# Mutations in a minibinder against an Stf0 family sulfotransferase

The target was an Stf0 family sulfotransferase from Pseudophaeobacter sp.

Target sequence (possibly a single domain): MDQDAMTATPIKELTIVLASQRSGSTVLCQDVTAVGGLGVPNEYFLKIIGKNKPQDPSEQHVLEAIAQGQDPARPEAAAIKMMISQAPTVASYIDGGDPRPPTQATQRVIDWARARFERVAIIVECH

Starting binder sequence: MSNFGNDEIFVYKVQTSDGKVYAVVYRKKSKLVRVIQLDTEIMPVRIFVTDEEVKSPEELFKLVEKELGLGEIVKVKKV

Predicted starting complex, target first:
């Protein structure tokens, strides 16, 4: 839409929905969206990984994916769902380096986000 | 009589007496309650199923307090 015609609001707050499997987490993302003010989480990283991998992947592609989850009513906030299995690829786009095991890569993405955004929240569903 | 008719999702932001802040999401058909703590960097999500359809917000909050061991809900905003 015409988000550029409104004041471009830098994203200050990122909420990451961490998921180890796909089932159940779609409903969680719907509920997070319904809460309002956190952003609109979805698997936006799918648009930049695997068969959709850009030619020269970078931190900028990660930031653009995150921006797709901006809250329309509170544009300083964005949300994204990250499968733990996606984290190695996302971390490598950030660093340009070797892939890490999923747990280390997840932590790297979180640490990168904490350095980049004013607030980072992690949603993890307890079983 | 109930404010929850056939509506599928009800969302509330609540504050407990100890100052913690939560989102309570009730899905009426599935009898599913999701509670997300909002005032922390790690936002724990708790989920439970009710035995019966919940008929009012007041009943919902009492169930949430009981099931999750929360302090008394003292402020409520419907989303």
């Amino acid at each position: 839409m015409d988000q550029d015609a409104m004041t471009a609001t830098p994203i200050k707050e990122l909420t990451i929905v961490l998921a180890s499997q796909r089932s159940g987490s779609t409903v969680l993302c719907q509920d997070v969206t319904a809460v309002g003010g956190l952003g609109v989480p979805n698997e936006y990283f799918l648009k930049i990984i695997g068969k959709n991998k850009p030619q020269d992947p970078s931190e900028q592609h990660v930031l653009e994916a995150i921006a797709q989850g901006q809250d329309p009513a509170r544009p300083e906030a964005a949300a994204i769902k990250m499968m733990i299995s996606q984290a190695p690829t996302v971390a490598s786009y950030i660093d340009g380096g070797d892939p890490r095991p999923p747990t280390q890569a997840t932590q790297r993405v979180i640490d990168w986000a904490r350095a980049r955004f004013e607030r980072v929240a992690i949603i993890v569903e307890c079983h | 009589m109930s404010n929850f008719g056939n509506d599928e999702i009800f969302v509330y932001k609540v504050q407990t007496s100890d100052g913690k802040v939560y989102a309570v999401v009730y899905r009426k058909k599935s009898k599913l309650v999701r509670v997300i703590q909002l005032d922390t960097e790690i936002m724990p999500v708790r989920i439970f199923v009710t035995d019966e359809e919940v008929k009012s917000p007041e009943e919902l909050f009492k169930l949430v307090e009981k099931e999750l061991g929360l302090g008394e809900i003292v402020k409520v905003k419907k989303v």

All structures and outcomes here were predicted computationally, and none was tested by experiment.

## R34M/I42V

In the R34M/I42V mutant, the binder's predicted hold on the target was weaker. Binder R34, on strand 3, had formed salt bridges with target D31 and E125. Methionine kept the packing against target L28 and D31 but had no charge to pair with either acid. On strand 4, the shorter V42 only grazed target I122. Either loss could have mattered, and the starting design remained the running best.

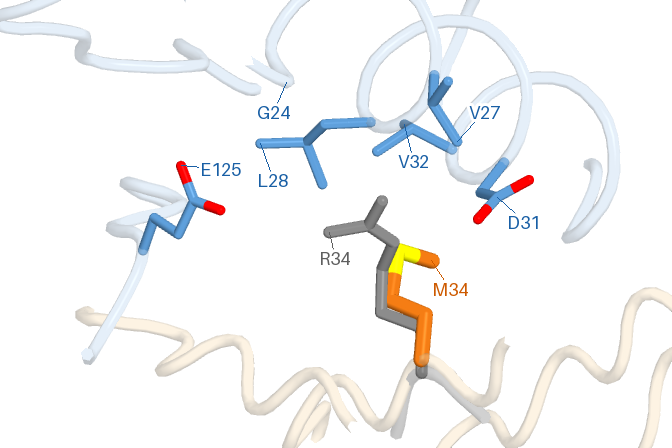
R34M near target L28, D31 and E125, with the old side chain gray, the new one orange and target residues blue. In every panel, a dashed line is a polar contact in that particular model; the text goes by what most predictions agree on, which may be fewer bonds.

## V25R/E41V

V25R/E41V in the binder was expected to lower affinity for the target sharply. Binder V25, on strand 2, had rested against target D31, while loop residue E41 had formed a salt bridge with target R114 and a backbone hydrogen bond with target I122. The mutant could not be placed reliably, so crowding by the long arginine was only a possible explanation.

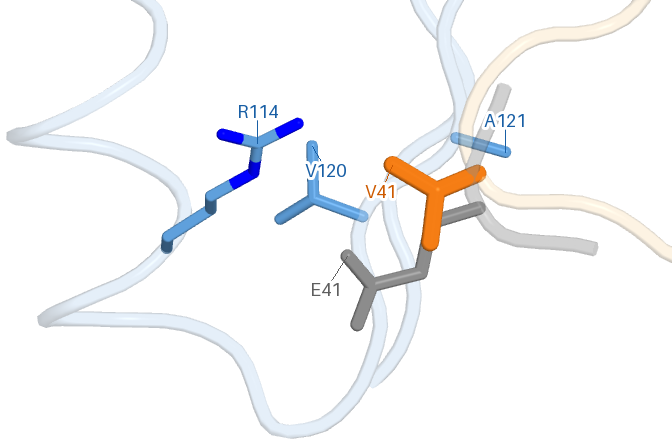
E41V with target R114, V120 and A121.

## V25N/M43Y

Once V25N/M43Y was introduced, the modelled interaction weakened greatly. Binder N25 added a hydrogen bond to the backbone of target D31. On strand 4, Y43 kept methionine's packing against target A121 and I123 and gained a backbone bond to target V124. Although binder V11, on strand 1, lost contact with target V35, the contacts did not explain so large a decline.

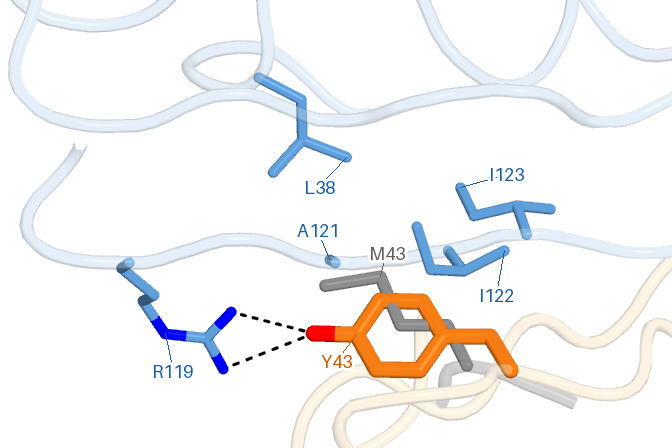
M43Y beside target A121, I122 and I123.

## K13R/K20R/P44I

The K13R/K20R/P44I mutant was predicted to stabilize binding and became the running best. On strand 1, R13 kept lysine's hydrogen bond to the target G36 backbone but lost its contacts with target V35. Binder position 20 had no persistent contact before or after. I44 only brushed target V124 and C126, but neighbouring M43 gained a backbone hydrogen bond to V124. Removing proline may have helped strand 4 pair with the target's strand, although no mutation was isolated.

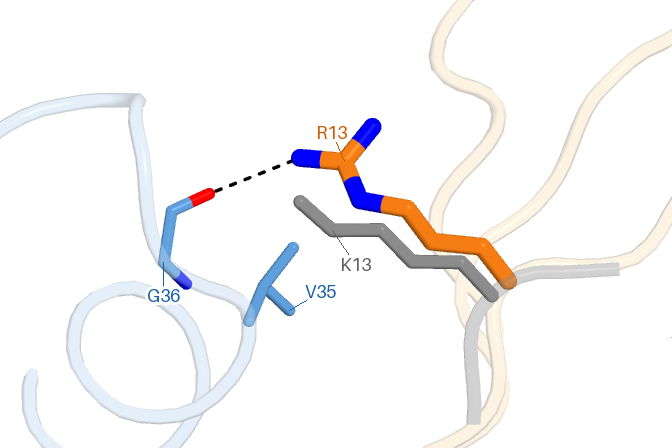
K13R beside target V35 and G36.

## L38D/T40I/V45I

After L38D/T40I/V45I, the binder showed a large loss in predicted affinity relative to the running best. In the binder's loop, L38 had made a backbone hydrogen bond to target R119, and T40 had grazed target A121. On strand 4, V45 had packed against target L28 and E125 and paired with the backbone of V124 and C126. No dependable complex emerged to show which change was responsible.

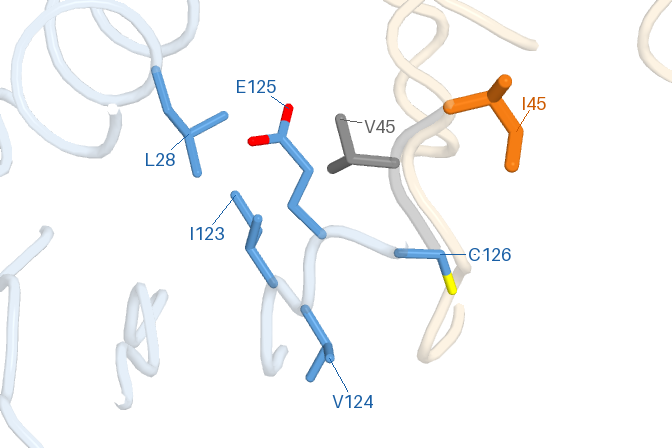
V45I superimposed on the earlier design's pose, near target L28, V124, E125 and C126.

## E41Q/V45I/I47V

In the E41Q/V45I/I47V mutant, the computed hold on the target was much weaker. Neutral Q41 lost the salt bridge to target R114, while V47, like isoleucine, scarcely reached target E125. I45 added packing against target I123 but lost its backbone bonds to V124 and C126, and binder M43 also lost its bond to V124. The extra bulk at position 45 may have pushed the paired strands apart.

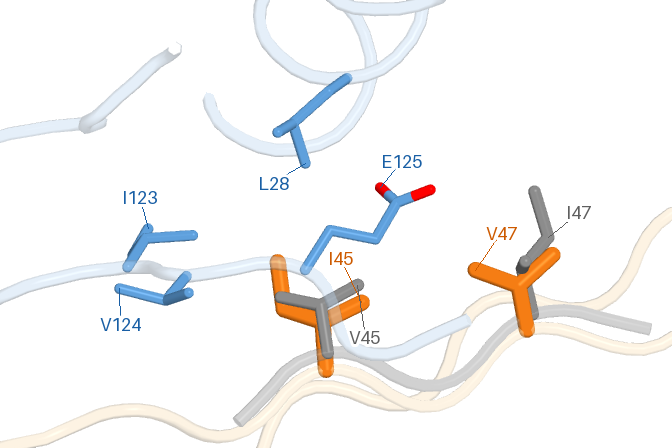
V45I and I47V with target L28, I123, V124 and E125.

## L38M/V45A

L38M/V45A was expected to lower affinity substantially. Methionine put a longer, unbranched side chain in the binder loop near target R119, and alanine trimmed the side chain that had met target L28 and E125. The binding mode was too uncertain to assign the loss to either.

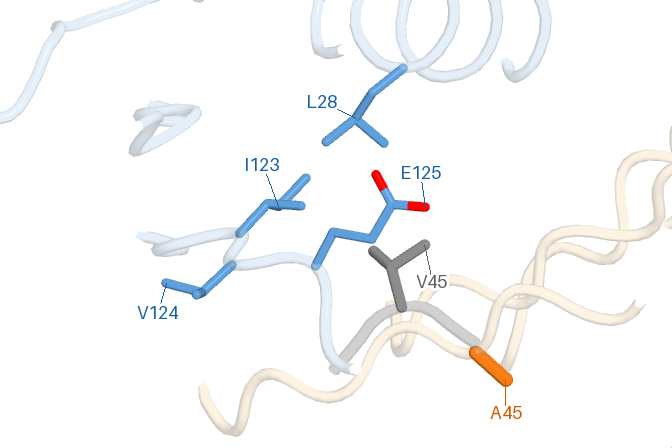
V45A near target L28, I123, V124 and E125.

## A23R/R27Q/I47L

Once A23R/R27Q/I47L was introduced, the predicted interaction weakened markedly. On strand 2, A23 had sat against target V35, and R27 had touched target V27, hydrogen-bonded to Q30 and formed a salt bridge with D31. Binder I47 had been peripheral. A bulky charge beside V35 and a missing charge beside D31 were plausible causes, but there was no trustworthy structure to check them against.

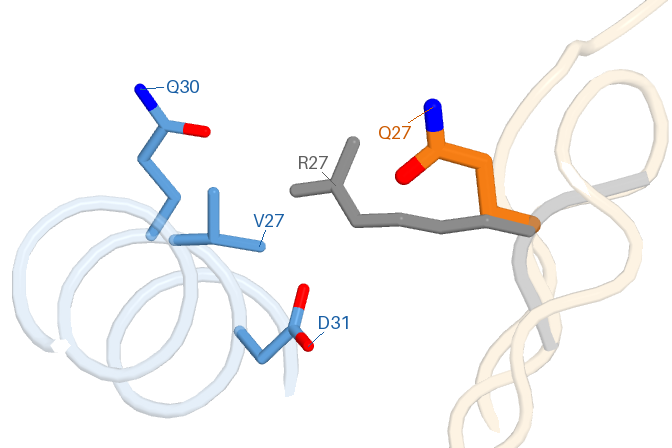
R27Q overlaid on the earlier design's pose, with target V27, Q30 and D31.

## V25I/R34K/V45A

The V25I/R34K/V45A mutant was computed to be strongly destabilizing for binding. I25 still lay against target D31. K34 kept the salt bridge to D31 but lost target E125 and L28, suggesting that lysine could not span both acids as arginine's broader head group had. A45 retained its backbone bonds but gave up packing against the same L28 and E125, so the losses may have compounded.

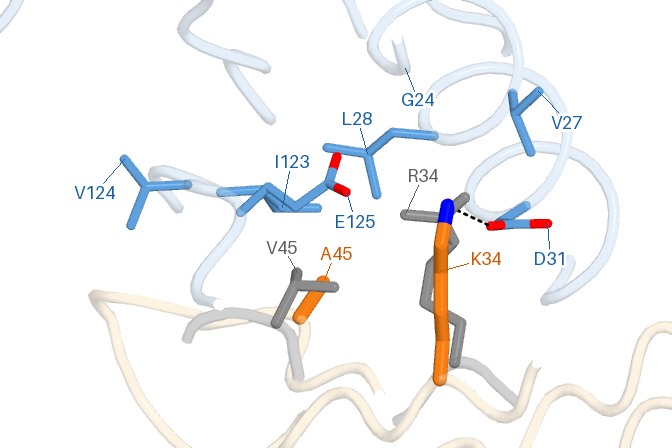
R34K and V45A with target L28, D31 and E125.

## A23I/E41A/M43I

After A23I/E41A/M43I, predicted affinity fell far below that of the running best. The mutations enlarged the side chain facing target V35, removed the acid paired with target R114, and put a branched residue where flexible methionine had met target A121 and I123. Without a reliable bound arrangement, the cause stayed unresolved.

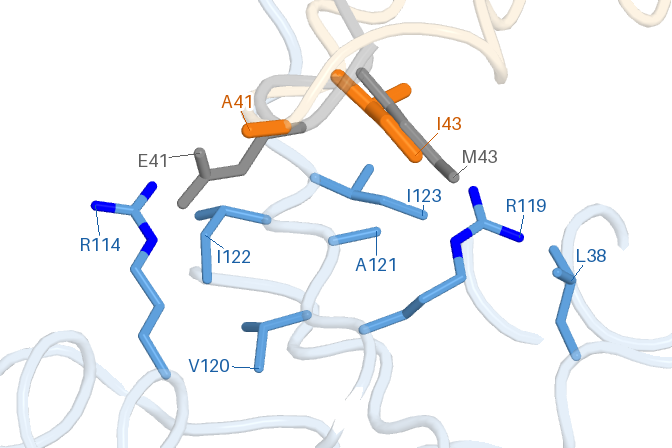
M43I and E41A near target R114, A121, I122 and I123.

## I36R/E41K

In the I36R/E41K mutant, the binder's modelled grip was far weaker. I36, on strand 3, had lightly touched target V32 and V35, a nonpolar patch probably ill suited to arginine. E41K reversed the charge facing target R114. The mutant's position on the target was uncertain, so neither effect could be confirmed.

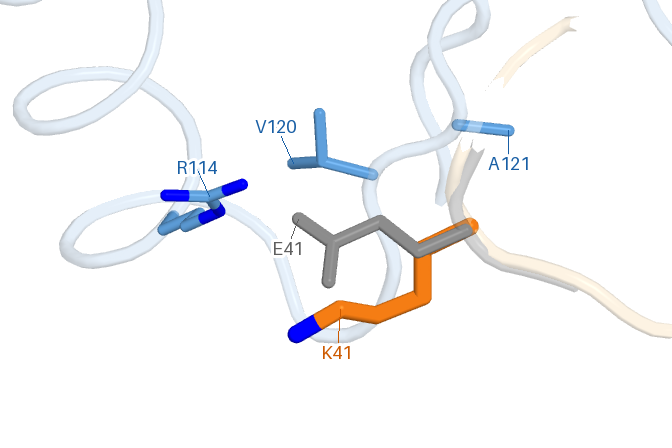
E41K laid over the earlier design's pose, beside target R114, V120 and A121.

## A23V/V25I/E41R

A23V/V25I/E41R was expected to lower affinity for the target. Binder V23 and I25 still met target V35 and D31, respectively. R41 exchanged the salt bridge with target R114 for a backbone hydrogen bond and brought two positive charges together. Binder V11 lost target A34 and V35, and R13 lost target G36, suggesting that the larger strand 2 residues held strand 1 away from the target helix.

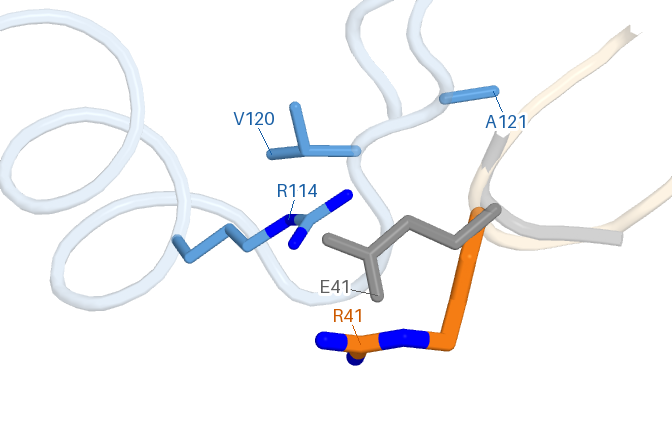
E41R with target R114, V120 and A121.

## I36F/E41I

Once I36F/E41I was introduced, the computed interaction weakened severely. F36 packed broadly against target L28, D31, V32, V35 and I123, where isoleucine had made little contact. However, I41 could not form the salt bridge to target R114, binder V11 lost target V35, and M43 lost its backbone bond to target V124. The ring may have acted as a wedge, gaining local contacts at the expense of the surrounding fit.

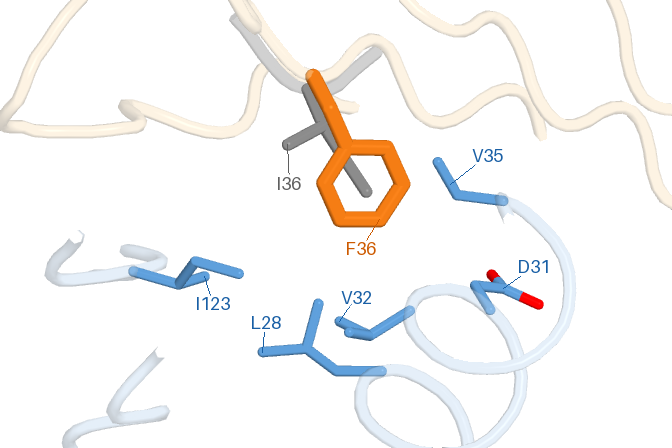
I36F among target L28, D31, V32, V35 and I123.

## R13K/M43R/I44L

The R13K/M43R/I44L mutant was predicted to destabilize binding. K13 touched target V35 instead of bonding to G36, L44 packed against target C126, and binder V11 lost V35. R43 preserved methionine's backbone bonds and its packing against target A121 and I123. Placing a charge against those nonpolar residues may have carried a desolvation cost.

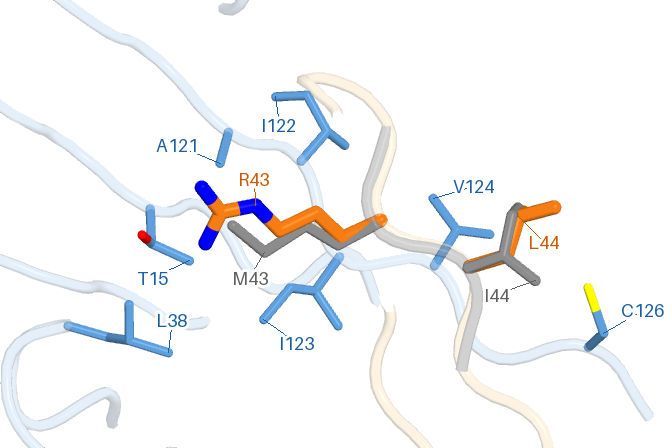
M43R and I44L with target A121, I123, V124 and C126.

## R13Q/R27Q

After R13Q/R27Q, the binder showed a steep loss in predicted affinity. Q13 no longer bonded to target G36, and Q27 lost both the hydrogen bond to target Q30 and the salt bridge to D31. Binder A23 and R34 also lost packing against target V35 and L28, respectively. The shorter, neutral glutamines apparently could not anchor the sheet to the target helix and its adjoining loop.

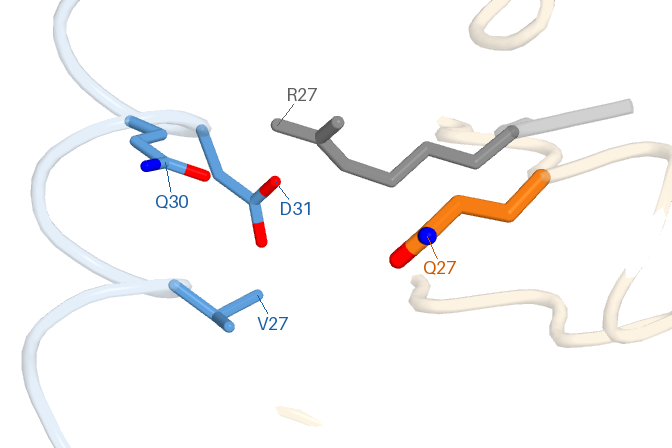
R27Q beside target V27, Q30 and D31.

## R27H/E41R

In the R27H/E41R mutant, the predicted hold was essentially unchanged, and the running best was retained. H27 gave up arginine's salt bridge but still hydrogen-bonded to and packed against target D31. R41 kept its backbone bond to target I122 while sitting near the like charge of target R114. Unless the mutations offset each other, neither original salt bridge was indispensable.

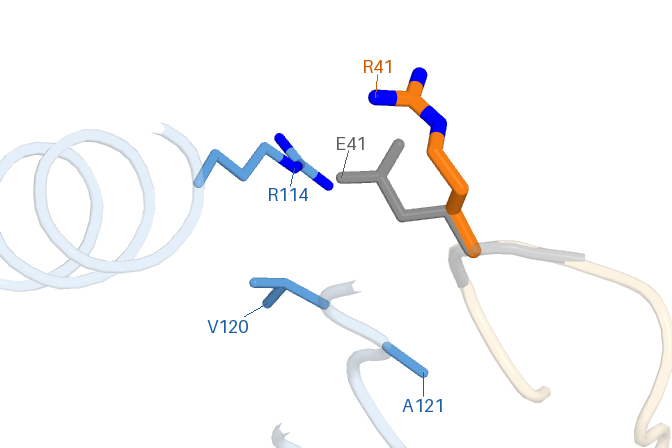
E41R near target R114, V120 and A121.

## V45A/E52K

V45A/E52K was expected to raise affinity, and both mutations were carried forward. A45 lost contact with target L28 but kept packing against E125 and the backbone bonds to V124 and C126. Binder loop position 52 made no lasting contact as either residue, so the contacts did not explain the gain. V45A had also appeared in much poorer mutants, suggesting that the accompanying mutations mattered greatly.

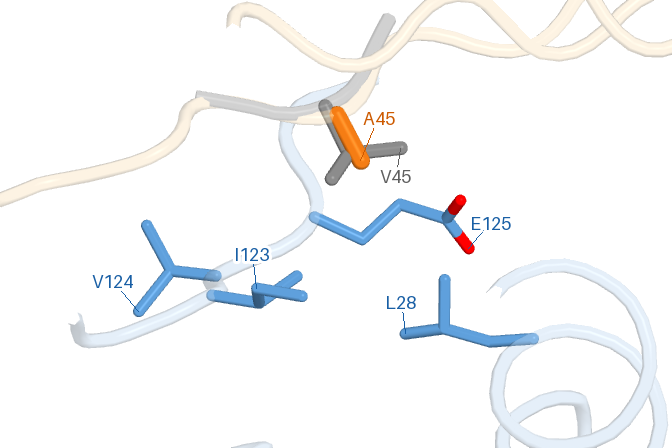
V45A with target L28, I123, V124 and E125.

## V25P/L38F

Once V25P/L38F was introduced, the modelled interaction weakened drastically, with no well-defined docking. Binder V25 had packed against target D31, and binder L38 had only skimmed the target's own L38. Proline lacks a backbone hydrogen-bond donor and may have disrupted strand 2, although the bulkier loop residue could also have contributed.

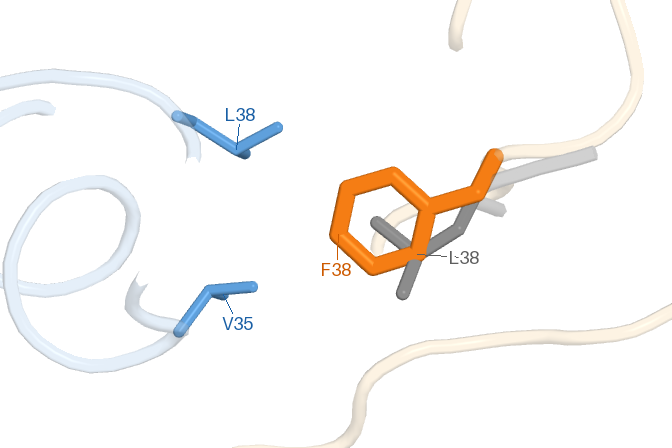
Binder L38F near target V35 and L38.

## R34H/M43W

The R34H/M43W mutant was computed to be highly destabilizing for binding. H34 hydrogen-bonded to target D31 but lost the salt bridges to D31 and E125. W43 reached target L38 while losing I123 and the backbone bond to V124. Nearby, binder E41 lost target R114 and I122, and I42 also lost I122, suggesting that the large indole pried the paired strands apart.

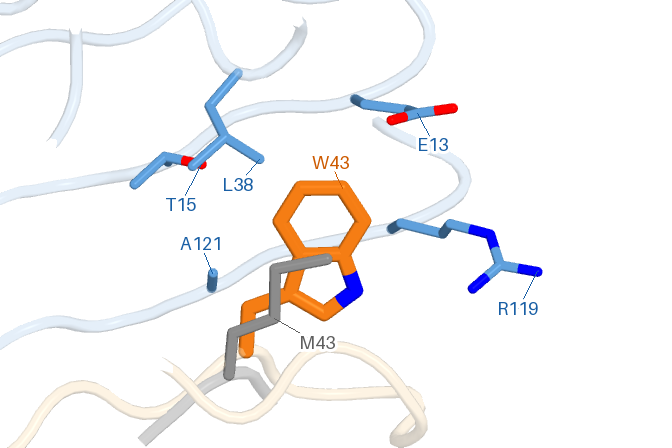
M43W with the old binder superimposed on the new pose, near target L38, R119 and A121.

## The design carrying K13R/K20R/P44I/V45A/E52K

The overall best design combined these mutations. It was predicted to bind far better than the starting design, and its interface was modelled with confidence.

Final binder sequence: MSNFGNDEIFVYRVQTSDGRVYAVVYRKKSKLVRVIQLDTEIMIARIFVTDKEVKSPEELFKLVEKELGLGEIVKVKKV

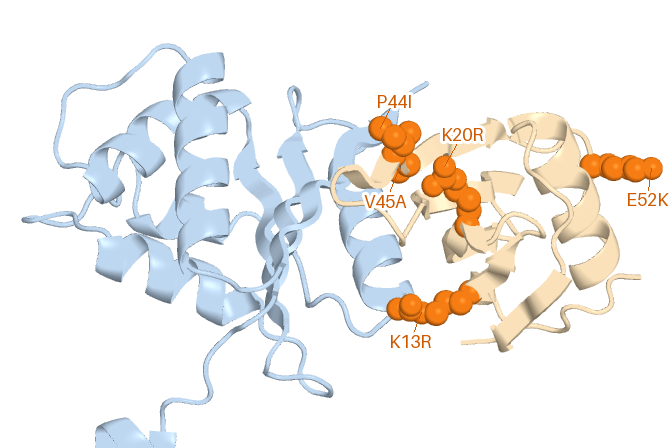
The final complex, with the target pale blue, the binder pale orange and side chains that differ from the start as orange spheres.

## What the target wanted from a binder

The predictions favored backbone pairing of binder positions 41, 43 and 45 with target I122, V124 and C126. Along this stretch they favored nonpolar residues of modest size: I42 against target I122, flexible M43 against A121 and I123, isoleucine rather than proline at 44, and alanine or valine at 45. Binder R46 added packing against target C126. E41 paired with target R114, although arginine was tolerated there in one combination.

Against the target helix, the predictions favored compact nonpolar residues at binder positions 11, 23 and 25, covering target D31, A34 and V35. Polar anchors surrounded them: R34 bridging target D31 and E125, arginine or possibly histidine at 27 engaging D31, and R13 reaching the target G36 backbone.

The predictions disfavored mutants that replaced binder R34 or introduced glutamine at 27, larger residues at 23 or 25, asparagine or proline at 25, aromatic or charged residues at 36 or 43, or isoleucine at 45. Added contacts did not rescue mutants that lost strand pairing. Because every mutant carried several mutations, these preferences remained inferences from combinations.